The target was the transcriptional regulator MraZ from Methylibium petroleiphilum.

Target sequence: MAEIVFQGASALALDAKGRLAVPARHRDVLGALAQGRLTLTKHPVGCLLVFPRPAWEGFRDKVAALPLRAEGWKRIFLGNAMDVEIDASSRVLVSPELRQAAGLVKDVMLLGMGSHFELWDVQRYQAHEAEVMQQGLPESLGDFSF

Starting minibinder sequence: SRLSRQQLWQRLTGGRLPASSASLERVVNVRHAMQQLPPGEREELVRRAIRWIADRVKDREKREEFLRRAEELLERFLRIEAEQAQ

Structure prediction before any mutation:
């Protein structure tokens, strides 16, 4: 599978049941790649990771192979994983636990991150972006240049 | 050598498909999203998208018309891919 399929940001809203509508431009791609099957889990920076199921399986296997000293990170990623499917109304449910963990109430941002997405509370995203911009680029990016 | 979604739509249809052909536009959108994939993988995923879309068309006559037109569209995708491989 290509690693760069999903790009761009979508401003969305959770409904009263904690569901969000999958952006129209991603629905059929997720159907082709994953039959509408996704896995959500926590991201340490305060958002949620949203994987098409095949991409989740690759990430899951890497996490499971981490050494014992990384058991806390295995717990974060594997222990909080929630399998979901895009429903007939093109929405996905985010559990109350995952919404609470990421501070998701209503206004959210779904970011395409290549093979997966990040789902952010809009205010948390704006604060995180400002922090990253203030800190500047990490010193060690290998051959990366603008 | 990468085509925008509008450029891809124009090359594939000549602007002739009716606007009410929303299901065919969805196939073009998938092809565009997959454009960085190797051609073999891209063709397979576009075929899977066609099946995904067709399975969700309730009206049998519309589903059959969609499948017919989607096969024609896929042939045009393959011609574009052959041109891009040169």
């Amino acid at each position: 599978m290509a690693e760069i399929v999903f790009q761009g940001a979508s401003a969305l809203a959770l409904d009263a049941k904690g569901r969000l509508a999958v952006p129209a431009r991603h629905r059929d791609v997720l159907g082709a790649l994953a039959q509408g099957r996704l896995t959500l889990t926590k991201h340490p920076v305060g958002c949620l990771l949203v994987f098409p199921r095949p991409a989740w399986e690759g990430f899951r296997d890497k996490v499971a192979a981490l050494p014992l000293r990384a058991e806390g990170w295995k717990r974060i990623f594997l222990g909080n994983a929630m399998d979901v499917e895009i429903d007939a109304s093109s929405r996905v449910l985010v559990s109350p636990e995952l919404r609470q963990a990421a501070g998701l109430v209503k206004d959210v941002m779904l970011l395409g991150m290549g093979s997966h997405f990040e789902l952010w509370d809009v205010q948390r995203y704006q604060a995180h972006e400002a922090e990253v911009m203030q800190q500047g680029l990490p010193e060690s990016l290998g051959d990366f240049s603008f | 050598s990468r085509l925008s979604r509008q450029q891809l739509w124009q090359r594939l249809t000549g602007g002739r498909l009716p606007a009410s052909s929303a299901s065919l536009e969805r196939v073009v959108n998938v092809r565009h999203a997959m454009q960085q994939l190797p051609p073999g993988e891209r063709e397979e995923l576009v075929r899977r998208a066609i099946r995904w879309i067709a399975d969700r068309v309730k009206d049998r006559e519309k589903r059959e018309e969609f499948l017919r037109r989607a096969e024609e569209l896929l042939e045009r995708f393959l011609r574009i891919e052959a041109e891009q491989a040169q």

Nothing here was measured; every structure and binding effect was a computational prediction.

The first step changed the binder by Arg26Thr+Met34Ile+Trp52Lys, and the complex was predicted to be far looser than with the starting design, our reference. In the binder's second helix, Arg26 had formed a salt bridge with target Asp28, and Met34 had rested against target Leu33. In its third helix, Trp52 had covered target Asp28, Gly31, Gln35 and Gly36. With all three replaced, the binder could not be placed reliably, and no single change could be blamed. The reference stayed.

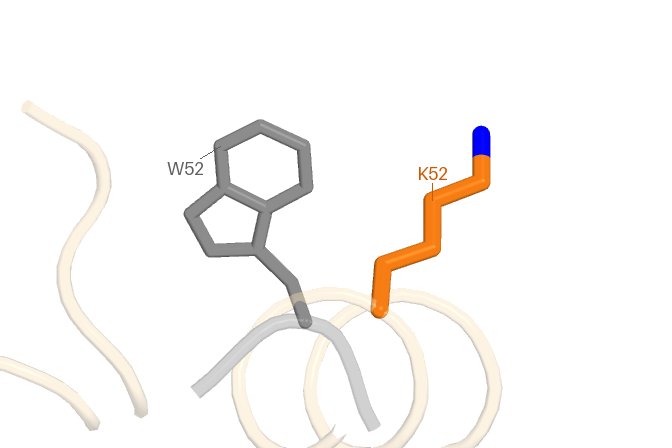
Trp52Lys, with the old binder overlaid on the new pose and no target residue near enough to draw; close-ups show old side chains in gray, new in orange and target residues in blue. These views use one predicted model apiece and draw its polar contacts as dashes; the description keeps to bonds found in a majority of the models.

After the next step, Gln36Pro, predicted affinity for the target improved. Gln36, in the loop between those binder helices, had made no lasting contact. Proline only grazed target Ile4, while binder Arg48 lost a hydrogen bond to the backbone of target Ala32. The contacts hardly explained the gain, though proline may have stiffened the loop helpfully. This became the reference.

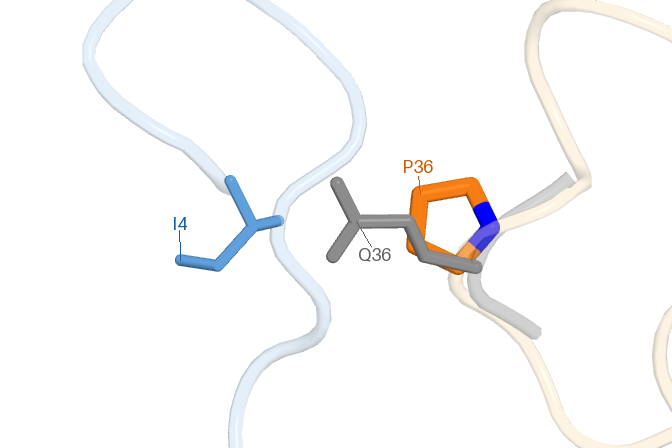
Gln36Pro beside target Ile4.

The modelled grip of the Glu41Tyr+Ala49Asn+Ile53Lys variant was far looser than before. Along the binder's third helix, Glu41 had lacked a steady partner, Ala49 had brushed target Asp28 and Ala32, and Ile53 had leaned on target Asp28. No dependable complex emerged afterward. Crowding at position 49 or lost nonpolar packing at 53 could have been responsible, and none of the changes was kept.

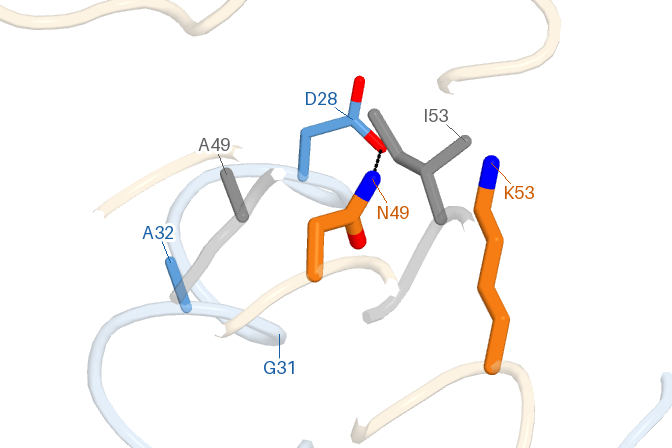
Ala49Asn+Ile53Lys with target Asp28, Gly31 and Ala32.

In silico, Ala49Thr alone lowered affinity sharply. The binder's alanine had sat just within reach of target Asp28 and Ala32, and with threonine the docking became uncertain. This suggested that the spot had little room for a larger, branched or polar side chain, so alanine stayed.

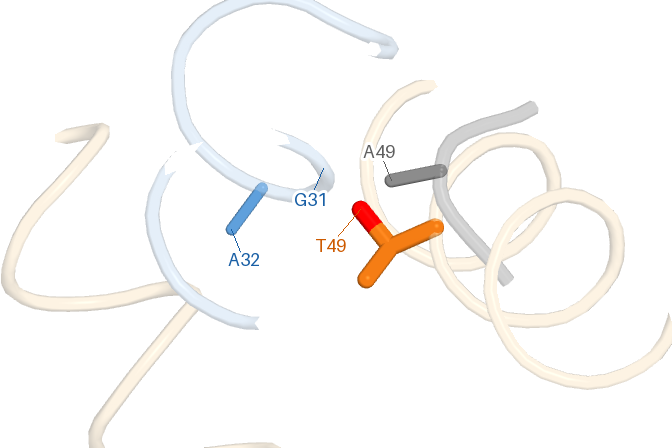
Ala49Thr with target Gly31 and Ala32, the old binder overlaid on the new pose.

Next to the reference, the Trp52Ala variant was predicted to bind far worse. The binder's tryptophan had spread across target Asp28, Gly31, Gln35 and Gly36, here also hydrogen bonding to Asp28. Glycines leave backbone exposed for a flat ring to lie on, and a methyl group presumably could not cover that surface. The variant found no convincing placement and was dropped.

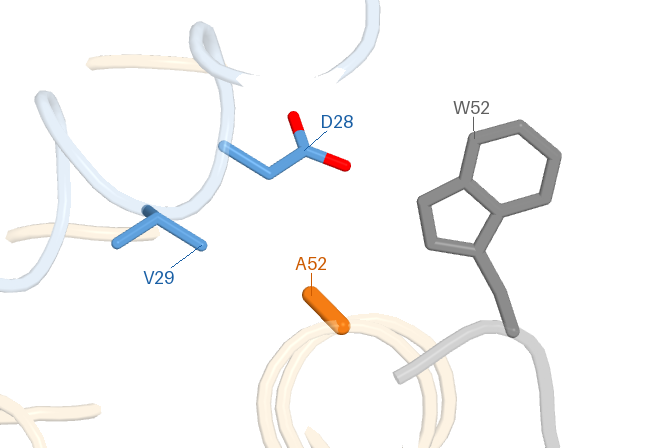
Trp52Ala with target Asp28 and Val29, the old binder overlaid on the new pose.

Our calculations indicated that Glu41Thr+Leu45Lys+Glu83Arg strongly disfavored complex formation. Of these binder residues, only Leu45 in the third helix had held a steady contact, against target Leu33. Putting a charge into that hydrophobic pairing was a plausible cause, but it was not tested alone, and the new arrangement was too uncertain to read. The reference stood.

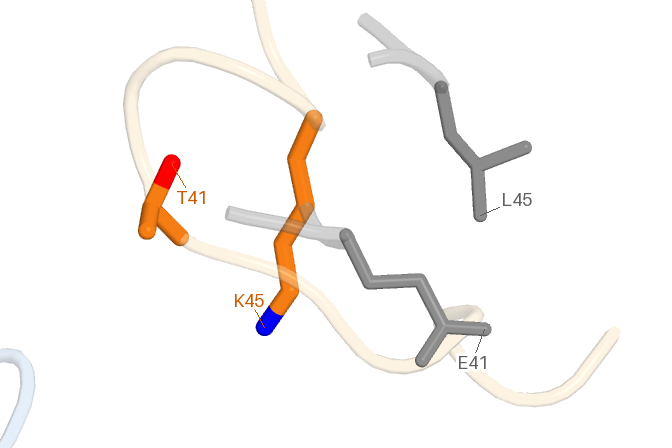
Leu45Lys+Glu41Thr, the old binder overlaid on the new pose, with no target residue near enough to draw.

With Arg26Gln, the complex was expected to be far looser than with the reference. Binder Arg26 had both lain against target Asp28 and paired with its negative charge. Glutamine is polar but neutral, and it left the binder without a well-defined position, which pointed to the salt bridge as an anchor. Arginine was retained.

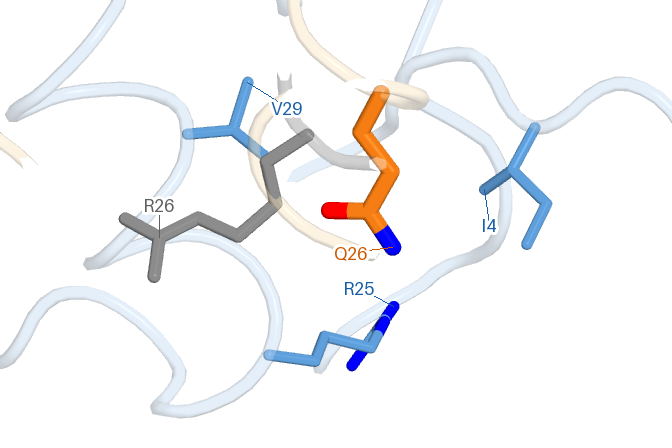
Arg26Gln with target Ile4, Arg25 and Val29, the old binder overlaid on the new pose.

Computed affinity after Met34Phe+Leu37Phe+Gly40Glu improved. Where binder Met34 had reached only target Leu33, phenylalanine met Val29, Ala32 and Leu33 on the target helix. In the binder's loop, Phe37 kept leucine's contact with target Glu3 and added target Val5. Binder position 40 had no steady partner before or after. The larger rings probably filled this mostly nonpolar surface better, although the step could not divide the credit. All three changes entered the reference.

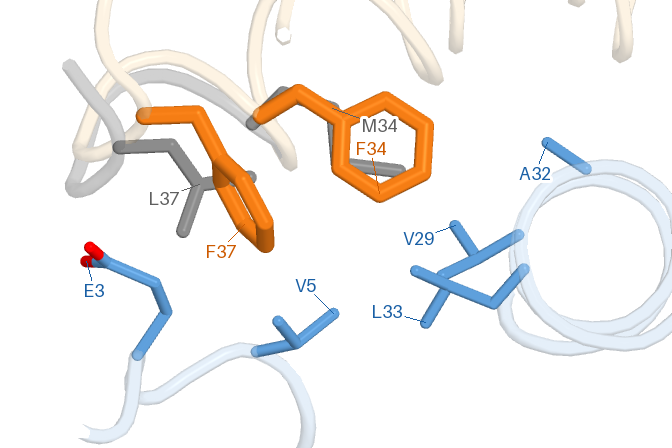
Met34Phe+Leu37Phe with target Glu3, Val5, Val29, Ala32 and Leu33.

The Arg31Met variant's predicted grip was slightly tighter than before. Neither side chain at this site in the binder's second helix engaged the target steadily. Nearby, binder Phe34 picked up target Ile4, and binder Phe37 traded target Val5 for Ala2 and Ile4. Any benefit therefore seemed indirect, perhaps a small resettling of the rings. Met31 was carried forward.

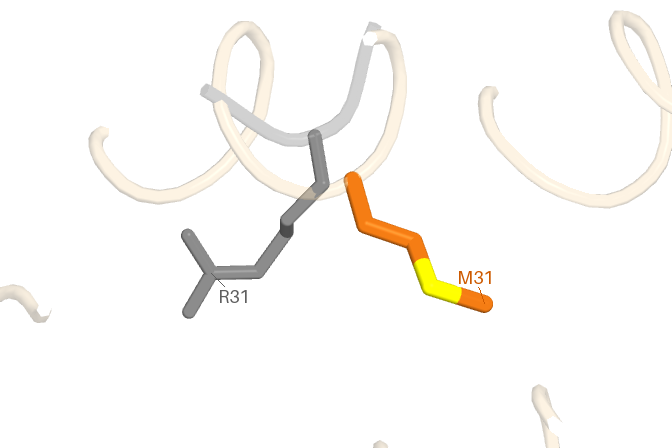
Arg31Met, with no target residue near enough to draw.

In silico, Arg26His greatly lowered affinity. The binder's histidine hydrogen bonded to target Arg27, but the salt bridge and packing with target Asp28 were gone. Binder Arg56 gained a hydrogen bond to target Ser90 yet came near the like charge of target Arg27, and both binder Phe34 and Phe37 lost target Ile4. As with glutamine, a shorter, largely neutral residue apparently could not do arginine's job. The change was discarded.

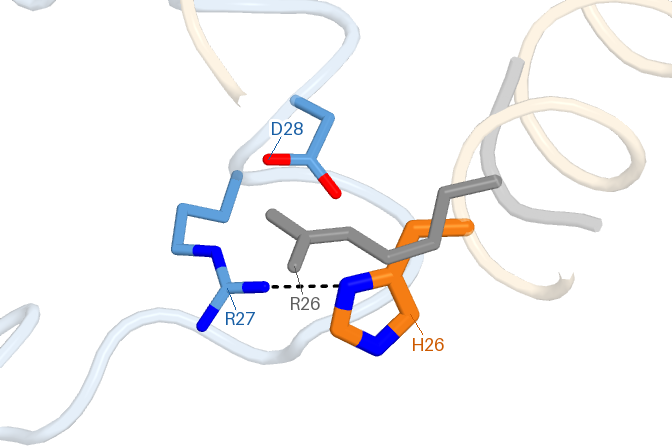
Arg26His with target Arg27 and Asp28.

Compared with the reference, the Trp52Phe variant was modelled to bind slightly worse. The smaller ring still covered target Gly31, Gln35 and Gly36, but exchanged target Asp28 for Arg27. Binder Arg26 also drew near that positive Arg27, binder Leu45 slid from target Leu33 to Ala32, and binder Arg56 gained a hydrogen bond to the backbone of target Ile86. Given how alanine had fared, an aromatic face seemed to supply most of what this site needed. Tryptophan stayed.

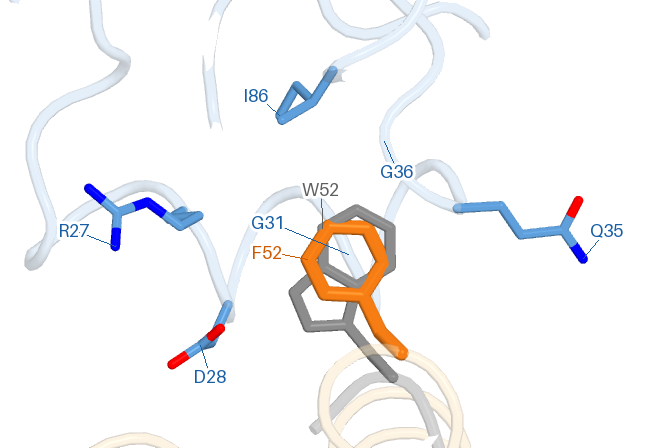
Trp52Phe with target Arg27, Asp28, Gly31, Gln35, Gly36 and Ile86.

The calculations indicated that Phe37Ala disfavored complex formation. The ring in the binder's loop had lain along Ala2, Glu3 and Ile4 at the target's N-terminus, whereas alanine only skimmed Ala2 and Ile4. Binder Pro38 gained target Met1, and binder Arg26 lost its packing against target Asp28. The loop seemed to need bulk here, and the reference kept Phe37.

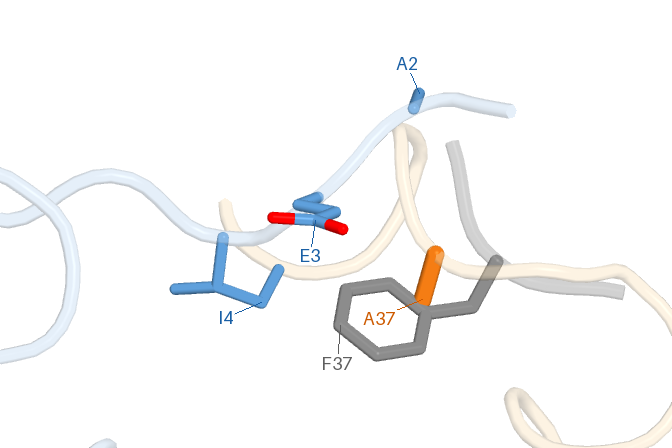
Phe37Ala with target Ala2, Glu3 and Ile4.

The complex bearing Val30His+Trp52Arg+Ile53His was predicted to be far looser than the reference complex. Binder Val30, from the second helix, had joined Trp52 and Ile53 in surrounding target Asp28. Three more polar replacements gave no trustworthy binding geometry, possibly because they dismantled that snug enclosure. Their separate effects remained unknown, and none was adopted.

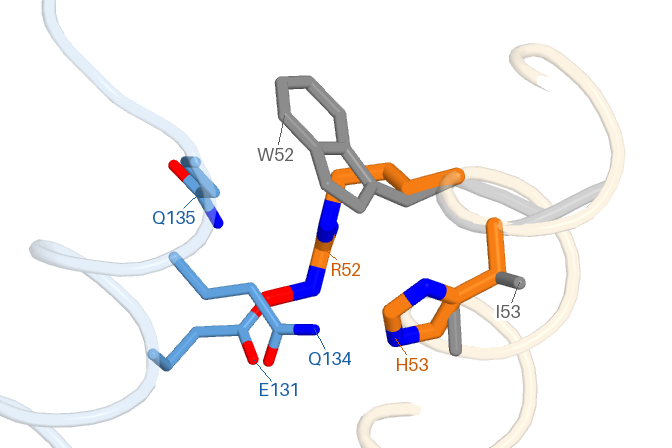
Trp52Arg+Ile53His with target Glu131, Gln134 and Gln135, the old binder overlaid on the new pose.

Expected affinity after Pro36Met+Glu41Ile+Leu45Ser was greatly reduced. Binder Pro36 and Glu41 had only brushed target Ala2 and Met1, respectively; now Met36 rested on target Ile4 and Ile41 grazed target Glu3. Binder Ser45 gave up leucine's hold on target Leu33 for a faint touch on Ala32. The whole binder shifted, its Phe34 losing target Ile4 and its Phe37 moving from target Ala2 and Ile4 to Val5 and Leu33. Losing either the leucine or the proline could have mattered, and the reference was unchanged.

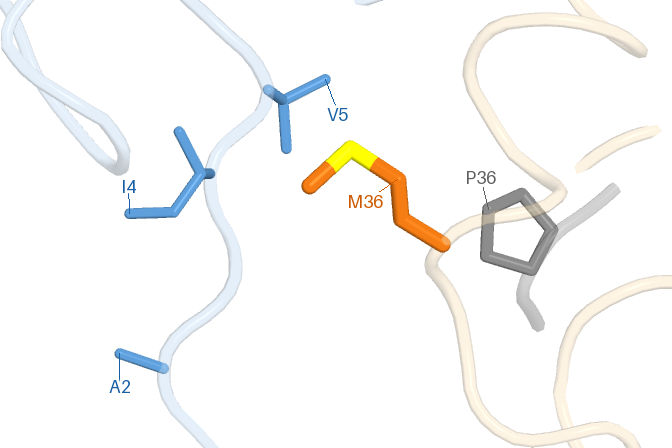
Pro36Met with target Ala2, Ile4 and Val5.

The computed grip of the Phe37Glu+Ala49Phe+Trp52Ile variant was far looser than before. The binder lost the ring that had met target Ala2 through Ile4 and the ring that had covered target Gly31 and its neighbors, while a bulky group replaced the alanine beside target Asp28 and Ala32. Each change might have hurt, but no credible complex was available to inspect. The variant was set aside.

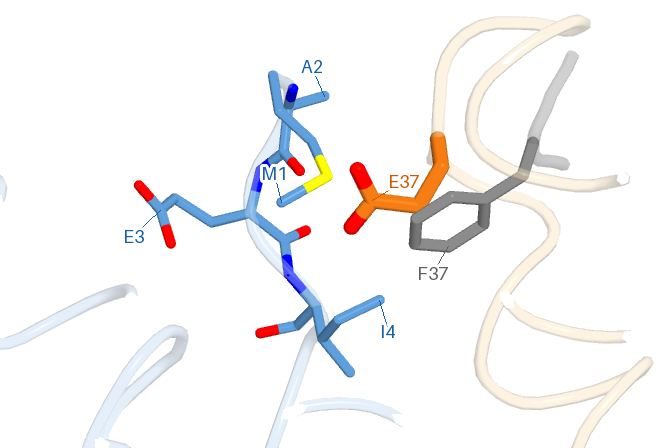
Phe37Glu with target Met1, Ala2, Glu3 and Ile4.

In silico, Phe37Ser lowered affinity. In place of the ring's packing along target Ala2, Glu3 and Ile4, serine made only glancing contact with target Ala2 and Val5. Binder Phe34 swapped target Ile4 for Val5, and binder Asn29 and Glu41 gained hydrogen bonds to the backbones of target Arg25 and Met1, respectively. Those bonds apparently did not repay the lost packing, so phenylalanine remained.

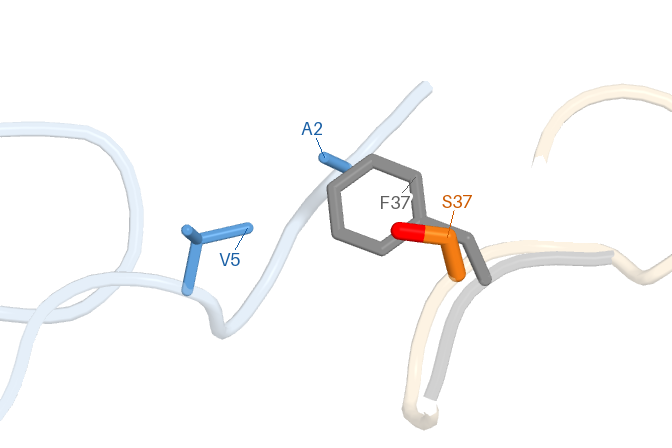
Phe37Ser with target Ala2 and Val5, the old binder overlaid on the new pose.

The best design overall thus carried Arg31Met+Met34Phe+Gln36Pro+Leu37Phe+Gly40Glu. It was predicted to bind far better than the starting design, with a confidently modelled interface.

Final sequence: SRLSRQQLWQRLTGGRLPASSASLERVVNVMHAFQPFPPEEREELVRRAIRWIADRVKDREKREEFLRRAEELLERFLRIEAEQAQ

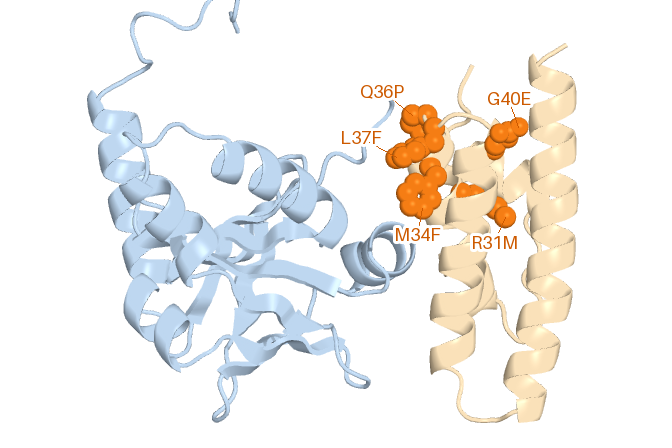
The whole final complex, with the target in pale blue, the binder in pale orange and side chains that differ from the start as orange spheres.

So what did this target want from a binder? The predictions favored arginine at binder position 26 to pair with target Asp28, with the binder's nonpolar Val30 and Ile53 alongside. They favored a broad aromatic at 52 over target Gly31, Gln35 and Gly36, tryptophan slightly ahead of phenylalanine. The preferred design also covered target Val29, Ala32 and Leu33 with its Phe34, Leu45 and Arg48, though none of these was varied alone. In the binder's loop, the predictions favored proline at 36 and a large hydrophobic residue at 37 against the target's N-terminus.

They argued against glutamine or histidine at binder position 26, small side chains at 37 or 52, and even modest growth from alanine to threonine at 49. Polar or charged replacements at 30, 45 and 53 also looked worth avoiding, though that evidence came only from combined changes.